# Design review: a nanobody against a Cytophagales (2Fe-2S) ferredoxin

Target ferredoxin: MKHFSRSPECVFYVCCGSKCKKLGGKHLYKQMKGEVKHRHLKRHAQVIKTGCTDRCKMGPIVAVMPRNEWLLQVTEEMAVGLIHEYSKK

Starting nanobody: EVQLVESGGGLVQPGGSLTLSCAASGFTVSRSTTAWYRQAPGKKRELVAFITSSGIKSYMDSVKGRFTISRDNAKNSVYLQMNSLRAEDTAVYYCAAQDLERGRWSWGQGTLVTVSS

Predicted structure:
């Protein structure tokens, strides 16, 4: 897989602040990065961890750009689905 | 008050079809992610399908090609069309929708689907 300076088609922001980590944010981040790598999607999608936004009760939180979709209490199954469907576009 | 009411469950023979409905009130389905879950006796609740606010749809592998999730914004409703039903699809099916304003998911009470000869 080639890595280059071109912007990805979608970006998944995963909240990994201290409170969000206790709800599984860091684990979800690692799984999503692994899924992108496993499916050879690094050219099309990027997973970026962020700090906590004081929305910890809602964690794990994923925001999908550029569509600006915010998802709460994201499970591993849902995250895999997001990567597959958004990366195809 | 957010409410989700499932309907359309019942008894059906293998290979048959059912359409499940989820009527929502207290929020607008077009602004939310809505999901169908199911729970068979003695098993953990599992995600079946979801549709995002932008209309992206996702399905668990075992139902791809047989189930279709859809949304009717005018009726504020979400549907699960289930075709080619199998015995292993027997479960209570739940509609769930995220409520971004309140920071939580809301759940319906479920509708039973039984696939049996």
């Amino acid at each position: 897989m080639k890595h280059f300076s071109r912007s990805p088609e979608c970006v998944f922001y995963v909240c990994c602040g201290s409170k969000c980590k206790k709800l599984g944010g860091k684990h979800l981040y690692k799984q999503m990065k692994g899924e992108v790598k496993h499916r050879h999607l690094k050219r099309h999608a990027q997973v970026i961890k962020t700090g906590c936004t004081d929305r910890c009760k809602m964690g794990p939180i994923v925001a999908v750009m550029p569509r600006n979709e915010w998802l709460l209490q994201v499970t591993e199954e849902m995250a895999v689905g997001l990567i597959h469907e958004y990366s195809k576009k | 008050e957010v409410q989700l009411v499932e309907s359309g469950g019942g008894l059906v023979q293998p290979g048959g079809s059912l359409t499940l409905s989820c009527a929502a009130s207290g929020f607008t389905v077009s602004r939310s992610t809505t999901a169908w879950y199911r729970q068979a006796p003695g098993k953990k609740r599992e995600l079946v399908a979801f549709i995002t606010s932008s209309g992206i749809k996702s399905y668990m592998d075992s139902v791809k090609g047989r189930f279709t999730i859809s949304r009717d914004n005018a009726k504020n409703s979400v549907y699960l069309q289930m075709n080619s039903l199998r015995a292993e699809d027997t479960a209570v099916y739940y509609c769930a929708a995220q409520d971004l304003e309140r920071g939580r998911w809301s759940w319906g009470q479920g509708t039973l689907v039984t696939v049996s000869s």

The site on the ferredoxin comprised strand residues I61 and N68 to L71, a helical face from E77 to Y86, and loop residues including R55, M58, R67, L72 and Q73. Every structure and binding effect described here was computed, not measured.

Numbering is sequential along each chain and follows no antibody scheme. From here on, residues belong to the nanobody unless marked as the target's. Each variant was built on and compared with the best design so far, called the reference.

## CDR2 and the target helix

The S58V variant looked like a better predicted binder than the starting design. In CDR2, serine had only grazed target G81 and E85, whereas valine packed against both, probably helped by the room glycine leaves on a helix surface. Framework M60 also replaced L47 against target E77. This variant became the reference.

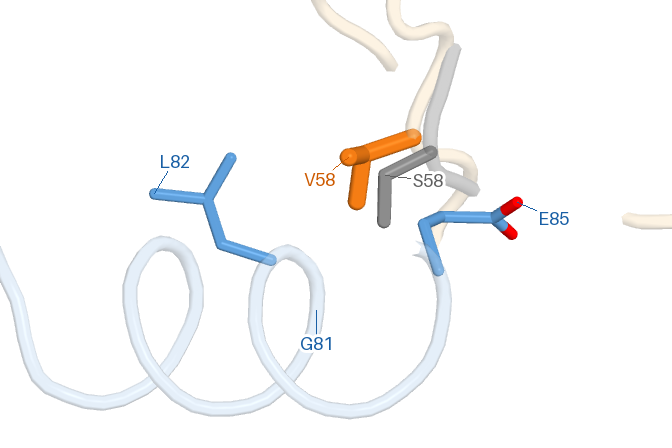
S58V beside target G81, L82 and E85, with the old side chain gray, the new one orange and target residues blue. Here and below, any dashes link polar atoms that lie close in one sampled model; only those that persist from model to model count as bonds in the text.

## The target strand and neighboring loops

The S53R/L100Y change was neutral for predicted binding. In CDR2, S53 had hydrogen-bonded to target E69; arginine bonded to that residue through its own backbone and also reached the target N68 backbone. In CDR3, tyrosine kept leucine's contact with target L72, packed against target W70 and bonded to its backbone. The extra contacts brought no evident gain, and the pair was set aside.

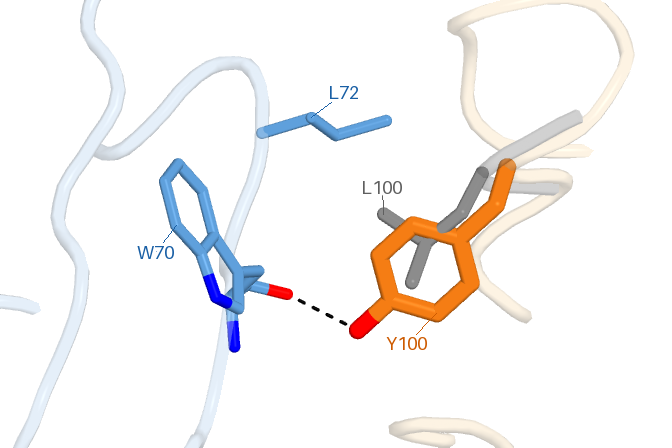
L100Y beside target W70 and L72.

For L100D, the computed verdict was strongly detrimental. Leucine had rested against target L72, but the aspartate variant could not be placed reliably, leaving no new contacts to compare. The cost of burying a charge against a hydrophobic patch was a plausible cause.

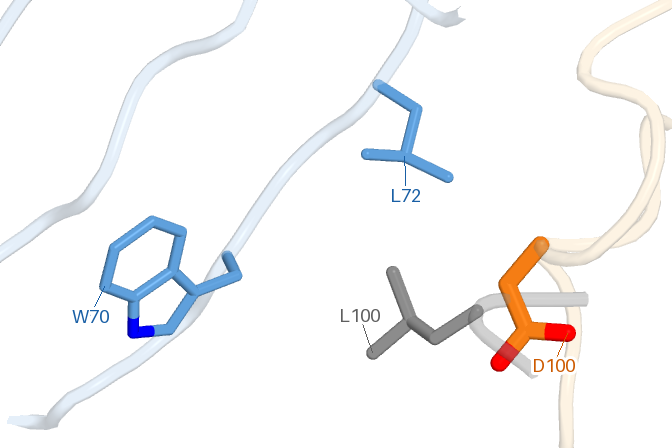
L100D beside target W70 and L72.

With L100Y/W105I, predicted binding went up. Y100 extended leucine's packing from target L72 to target R55 and W70, and both Y100 and E101 made backbone hydrogen bonds to target R55. Further along CDR3, W105 had bonded to the target L72 backbone and touched target Q73 and M78; isoleucine instead lay against target M58, L72 and Q73. Q98 lost its bond to the target W70 backbone. Broader nonpolar packing may have outweighed the losses, although neither mutation was tested alone. Both entered the reference.

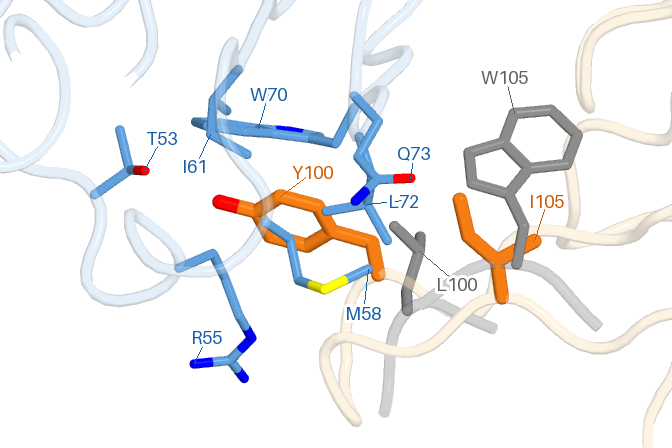
L100Y/W105I among target R55, M58, W70, L72 and Q73.

The Y100T variant, set against this reference, was a weaker predicted binder. Threonine retained the backbone bond to target R55 and the contacts with target W70 and L72, but no longer packed on the arginine, presumably for lack of reach. I56 and V58 in CDR2 also lost contacts. Y100 stayed.

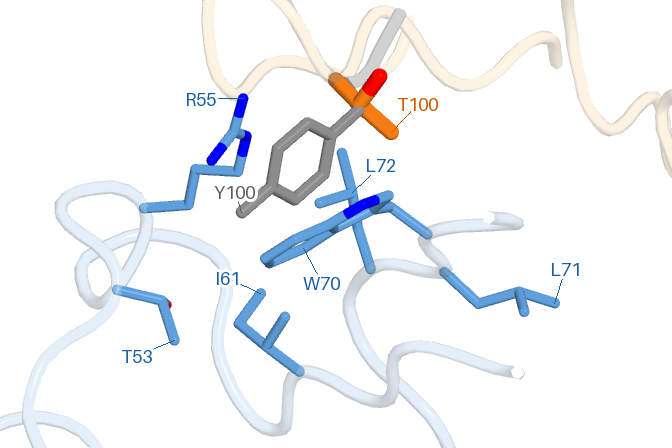
Y100T near target R55, W70 and L72.

## Between the helix and the strand

The K57T variant looked neither better nor worse than the reference in predicted binding. Both side chains at this CDR2 position merely brushed target E85, suggesting that lysine's charge had contributed little. K57 was retained.

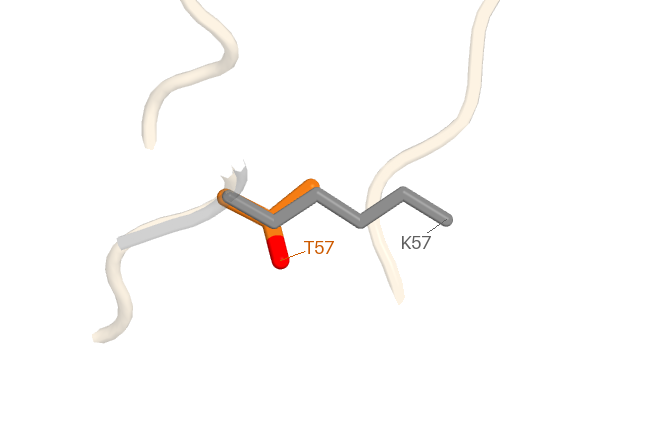
K57T, with no target residue near enough to be drawn.

The F50Y/Y100W change hurt predicted binding. In CDR2, F50 had packed against target M78 and L82; tyrosine kept the former and bonded to its backbone, but lost the latter. W100 preserved the contacts of Y100 and added target I61. V58 also left target L82, while Q98 replaced T33 against target L71. Poorer helix packing may have been responsible, but the two mutations were not separated, and neither was kept.

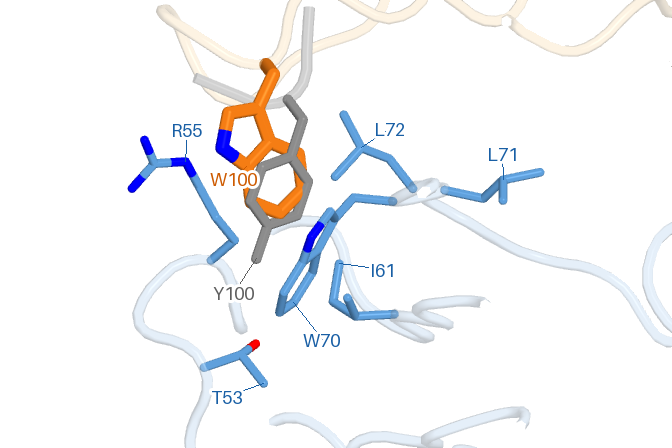
Y100W near target R55, I61, W70 and L72.

The computed verdict on the V58S reversion was detrimental. In the reference, valine covered target G81, L82 and E85, while serine reached only the glycine. Framework contact shifted from M60 back to L47. The result reinforced the case for a nonpolar side chain here, and V58 stayed.

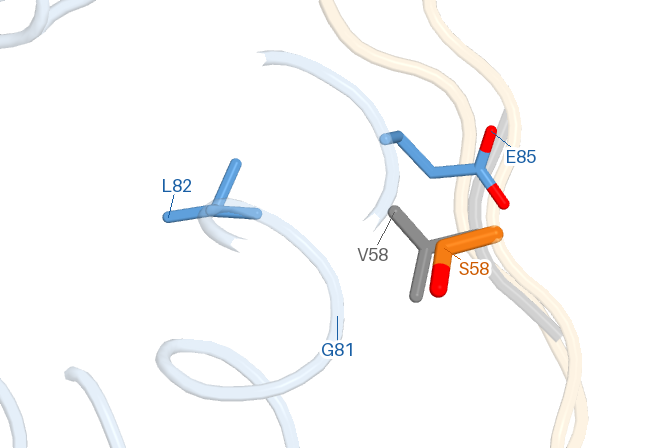
V58S beside target G81, L82 and E85.

## Around target R55, E69 and L72

With R102Y/I105L in CDR3, predicted binding went down sharply. R102 had skimmed target R55, and tyrosine found no lasting partner. Leucine at 105 held target Q73 but lost target M58 and L72, suggesting that isoleucine's branching fitted that patch better. Contacts also shifted in all three CDRs, so the cause remained uncertain. The pair was dropped.

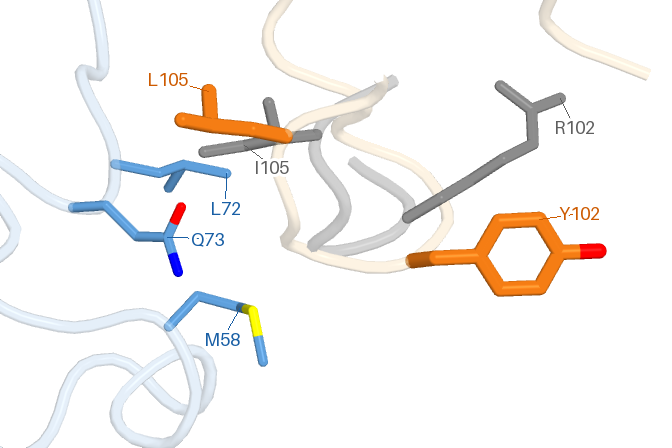
R102Y/I105L with target M58, L72 and Q73.

Set against the reference, D99G/G103A was a weaker predicted binder. Both CDR3 positions remained marginal, 99 near target L72 and 103 near target R55, M58 and L72. Y100 even gained packing on target I61 and a bond to the target T53 backbone, so contacts did not explain the loss. Glycine at 99 may have loosened the loop. The reference stood.

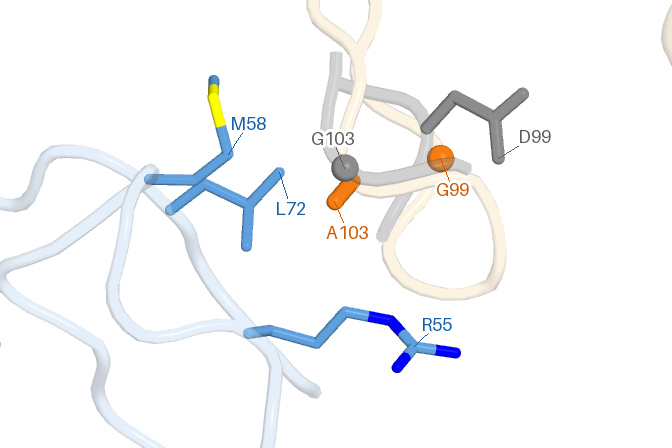
D99G/G103A near target R55, M58 and L72.

The S54F/Y100N variant looked like a far worse predicted binder than the reference. In CDR2, phenylalanine lay against target R67 and E69 but forfeited serine's hydrogen bonds to the glutamate. Asparagine at 100 gave up tyrosine's packing and backbone bond, scarcely reaching target L72, and E101 also lost its bond to target R55. Disruption at either position could have explained the fall, and both mutations were discarded.

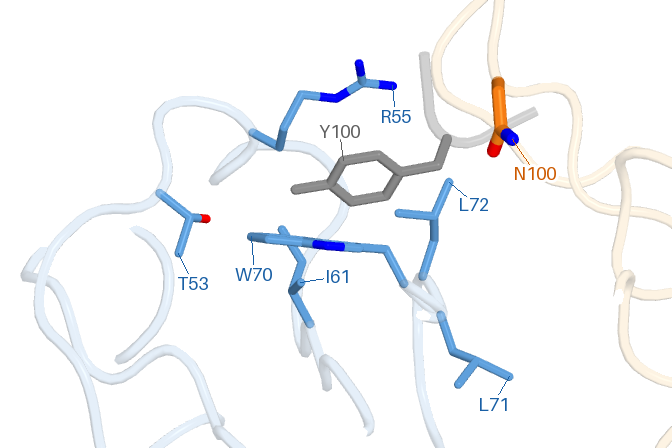
Y100N near target R55, W70 and L72.

The Q98L change hurt predicted binding. This CDR3 glutamine had packed against target L72 and hydrogen-bonded to its backbone. Leucine, whose side chain cannot make that bond, only grazed target L72 and M78, and I105 also lost target L72. The amide appeared to help seat the loop, and Q98 stayed.

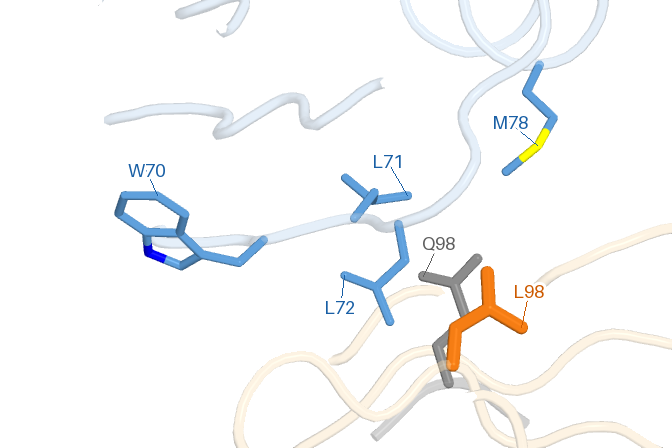
Q98L among target W70, L71, L72 and M78.

For K57S/Q98Y, the computed verdict was detrimental. Position 57 remained at the fringe of target E85. Tyrosine packed against target L71, L72 and M78 but lacked glutamine's bond to the target backbone, and S53 lost its bonds to target E69. Added packing apparently could not replace these polar contacts, and the pair was not kept.

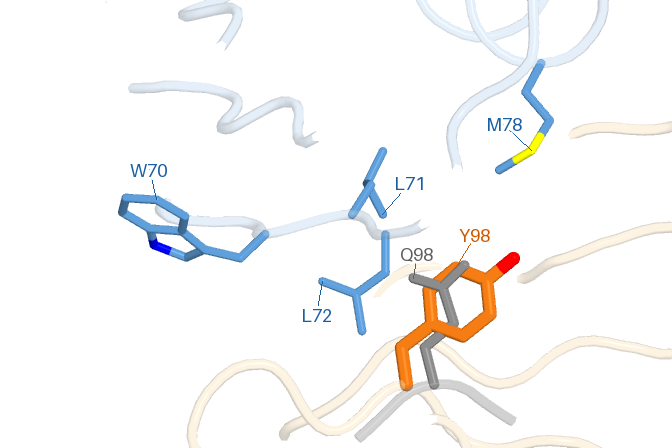
Q98Y among target W70, L71, L72 and M78.

## The three CDRs along the target strand

With S53R/G103A, predicted binding went up. R53 kept the backbone bond to target E69 and exchanged serine's other bond to that residue for one to the target N68 backbone. A103 remained peripheral, now also brushing target K57, and L47 gained target M78. Arginine's reach or a stiffer CDR3 may have helped, but each mutation had appeared in another pair without a gain, so neither could be credited alone. Both joined the reference.

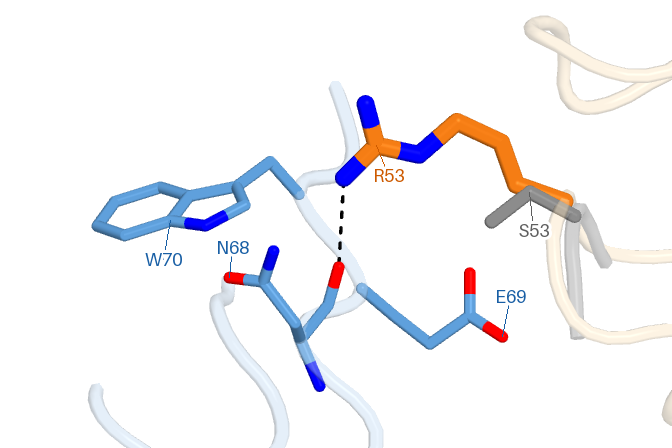
S53R beside target N68, E69 and W70.

The T33L/T34M variant, set against the new reference, was an equivalent predicted binder. In CDR1, leucine touched target L71 as threonine had, and position 34 made no stable contact with either side chain. A103 gained packing on target R55 while V58 lost target E85, perhaps an even trade. The reference was unchanged.

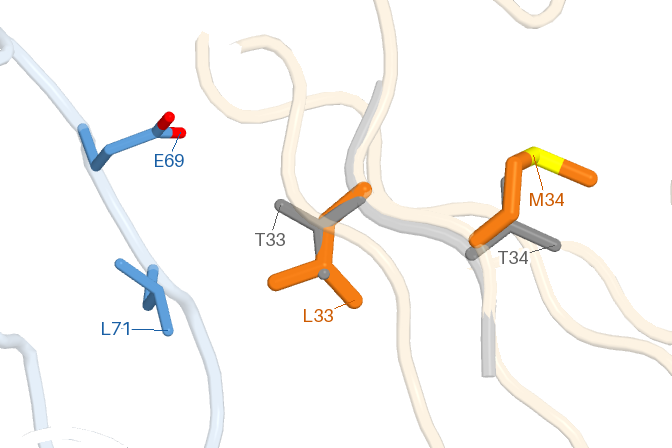
T33L/T34M with target E69 and L71.

The R31S/Q98F variant looked like a worse predicted binder than the reference. Position 31 in CDR1 had no consistent target partner before or after. Phenylalanine spread over target L71, L72 and M78 but lost glutamine's bond to the target L72 backbone. Framework D61 gained a backbone bond to target E77, although this brought two negative charges close together. The missing bond at 98 was a likely contributor, as with Q98L, and the pair was dropped.

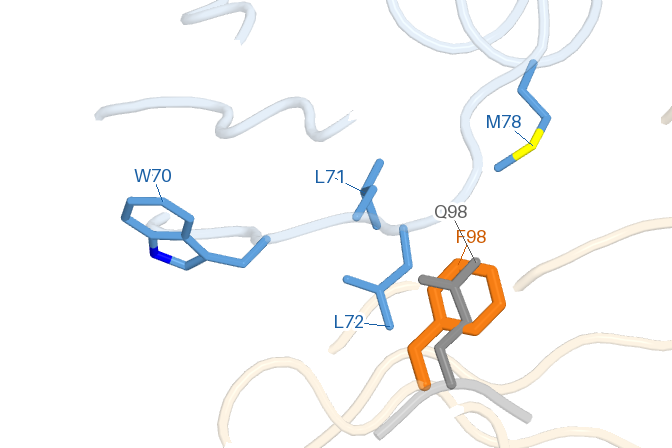
Q98F among target W70, L71, L72 and M78.

## The whole interface

The best design carried S53R/S58V/L100Y/G103A/W105I. It was predicted to bind far better than the starting nanobody, with moderate confidence in the modelled interface.

Final nanobody: EVQLVESGGGLVQPGGSLTLSCAASGFTVSRSTTAWYRQAPGKKRELVAFITRSGIKVYMDSVKGRFTISRDNAKNSVYLQMNSLRAEDTAVYYCAAQDYERARISWGQGTLVTVSS

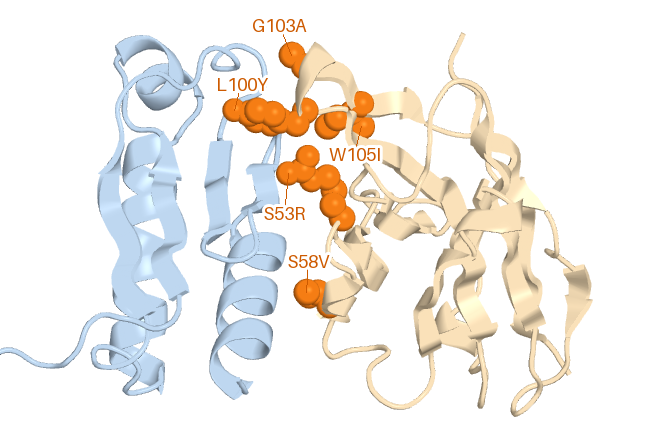
The final complex, with the target pale blue, the nanobody pale orange and side chains that differ from the start as orange spheres.

On the target helix, the predictions favored nonpolar packing, most clearly valine over serine at 58, alongside the retained F50 and I56. Along the target strand they favored hydrogen bonds: T52, R53 and S54 to target N68 and E69, and Q98 to the adjoining target L72 backbone. In CDR3 they favored aromatic Y100 across target R55, I61, W70 and L72, with branched I105 against target M58, L72 and Q73. R53 and A103 were supported only as a pair, while positions 33, 34 and 57 tolerated some change.

The predictions argued against small polar or acidic residues at 100, and against trading the Q98 amide for hydrophobic bulk. Less certainly, because each came with a second mutation, they also disfavored tyrosine at 50, phenylalanine at 54, glycine at 99 and leucine at 105.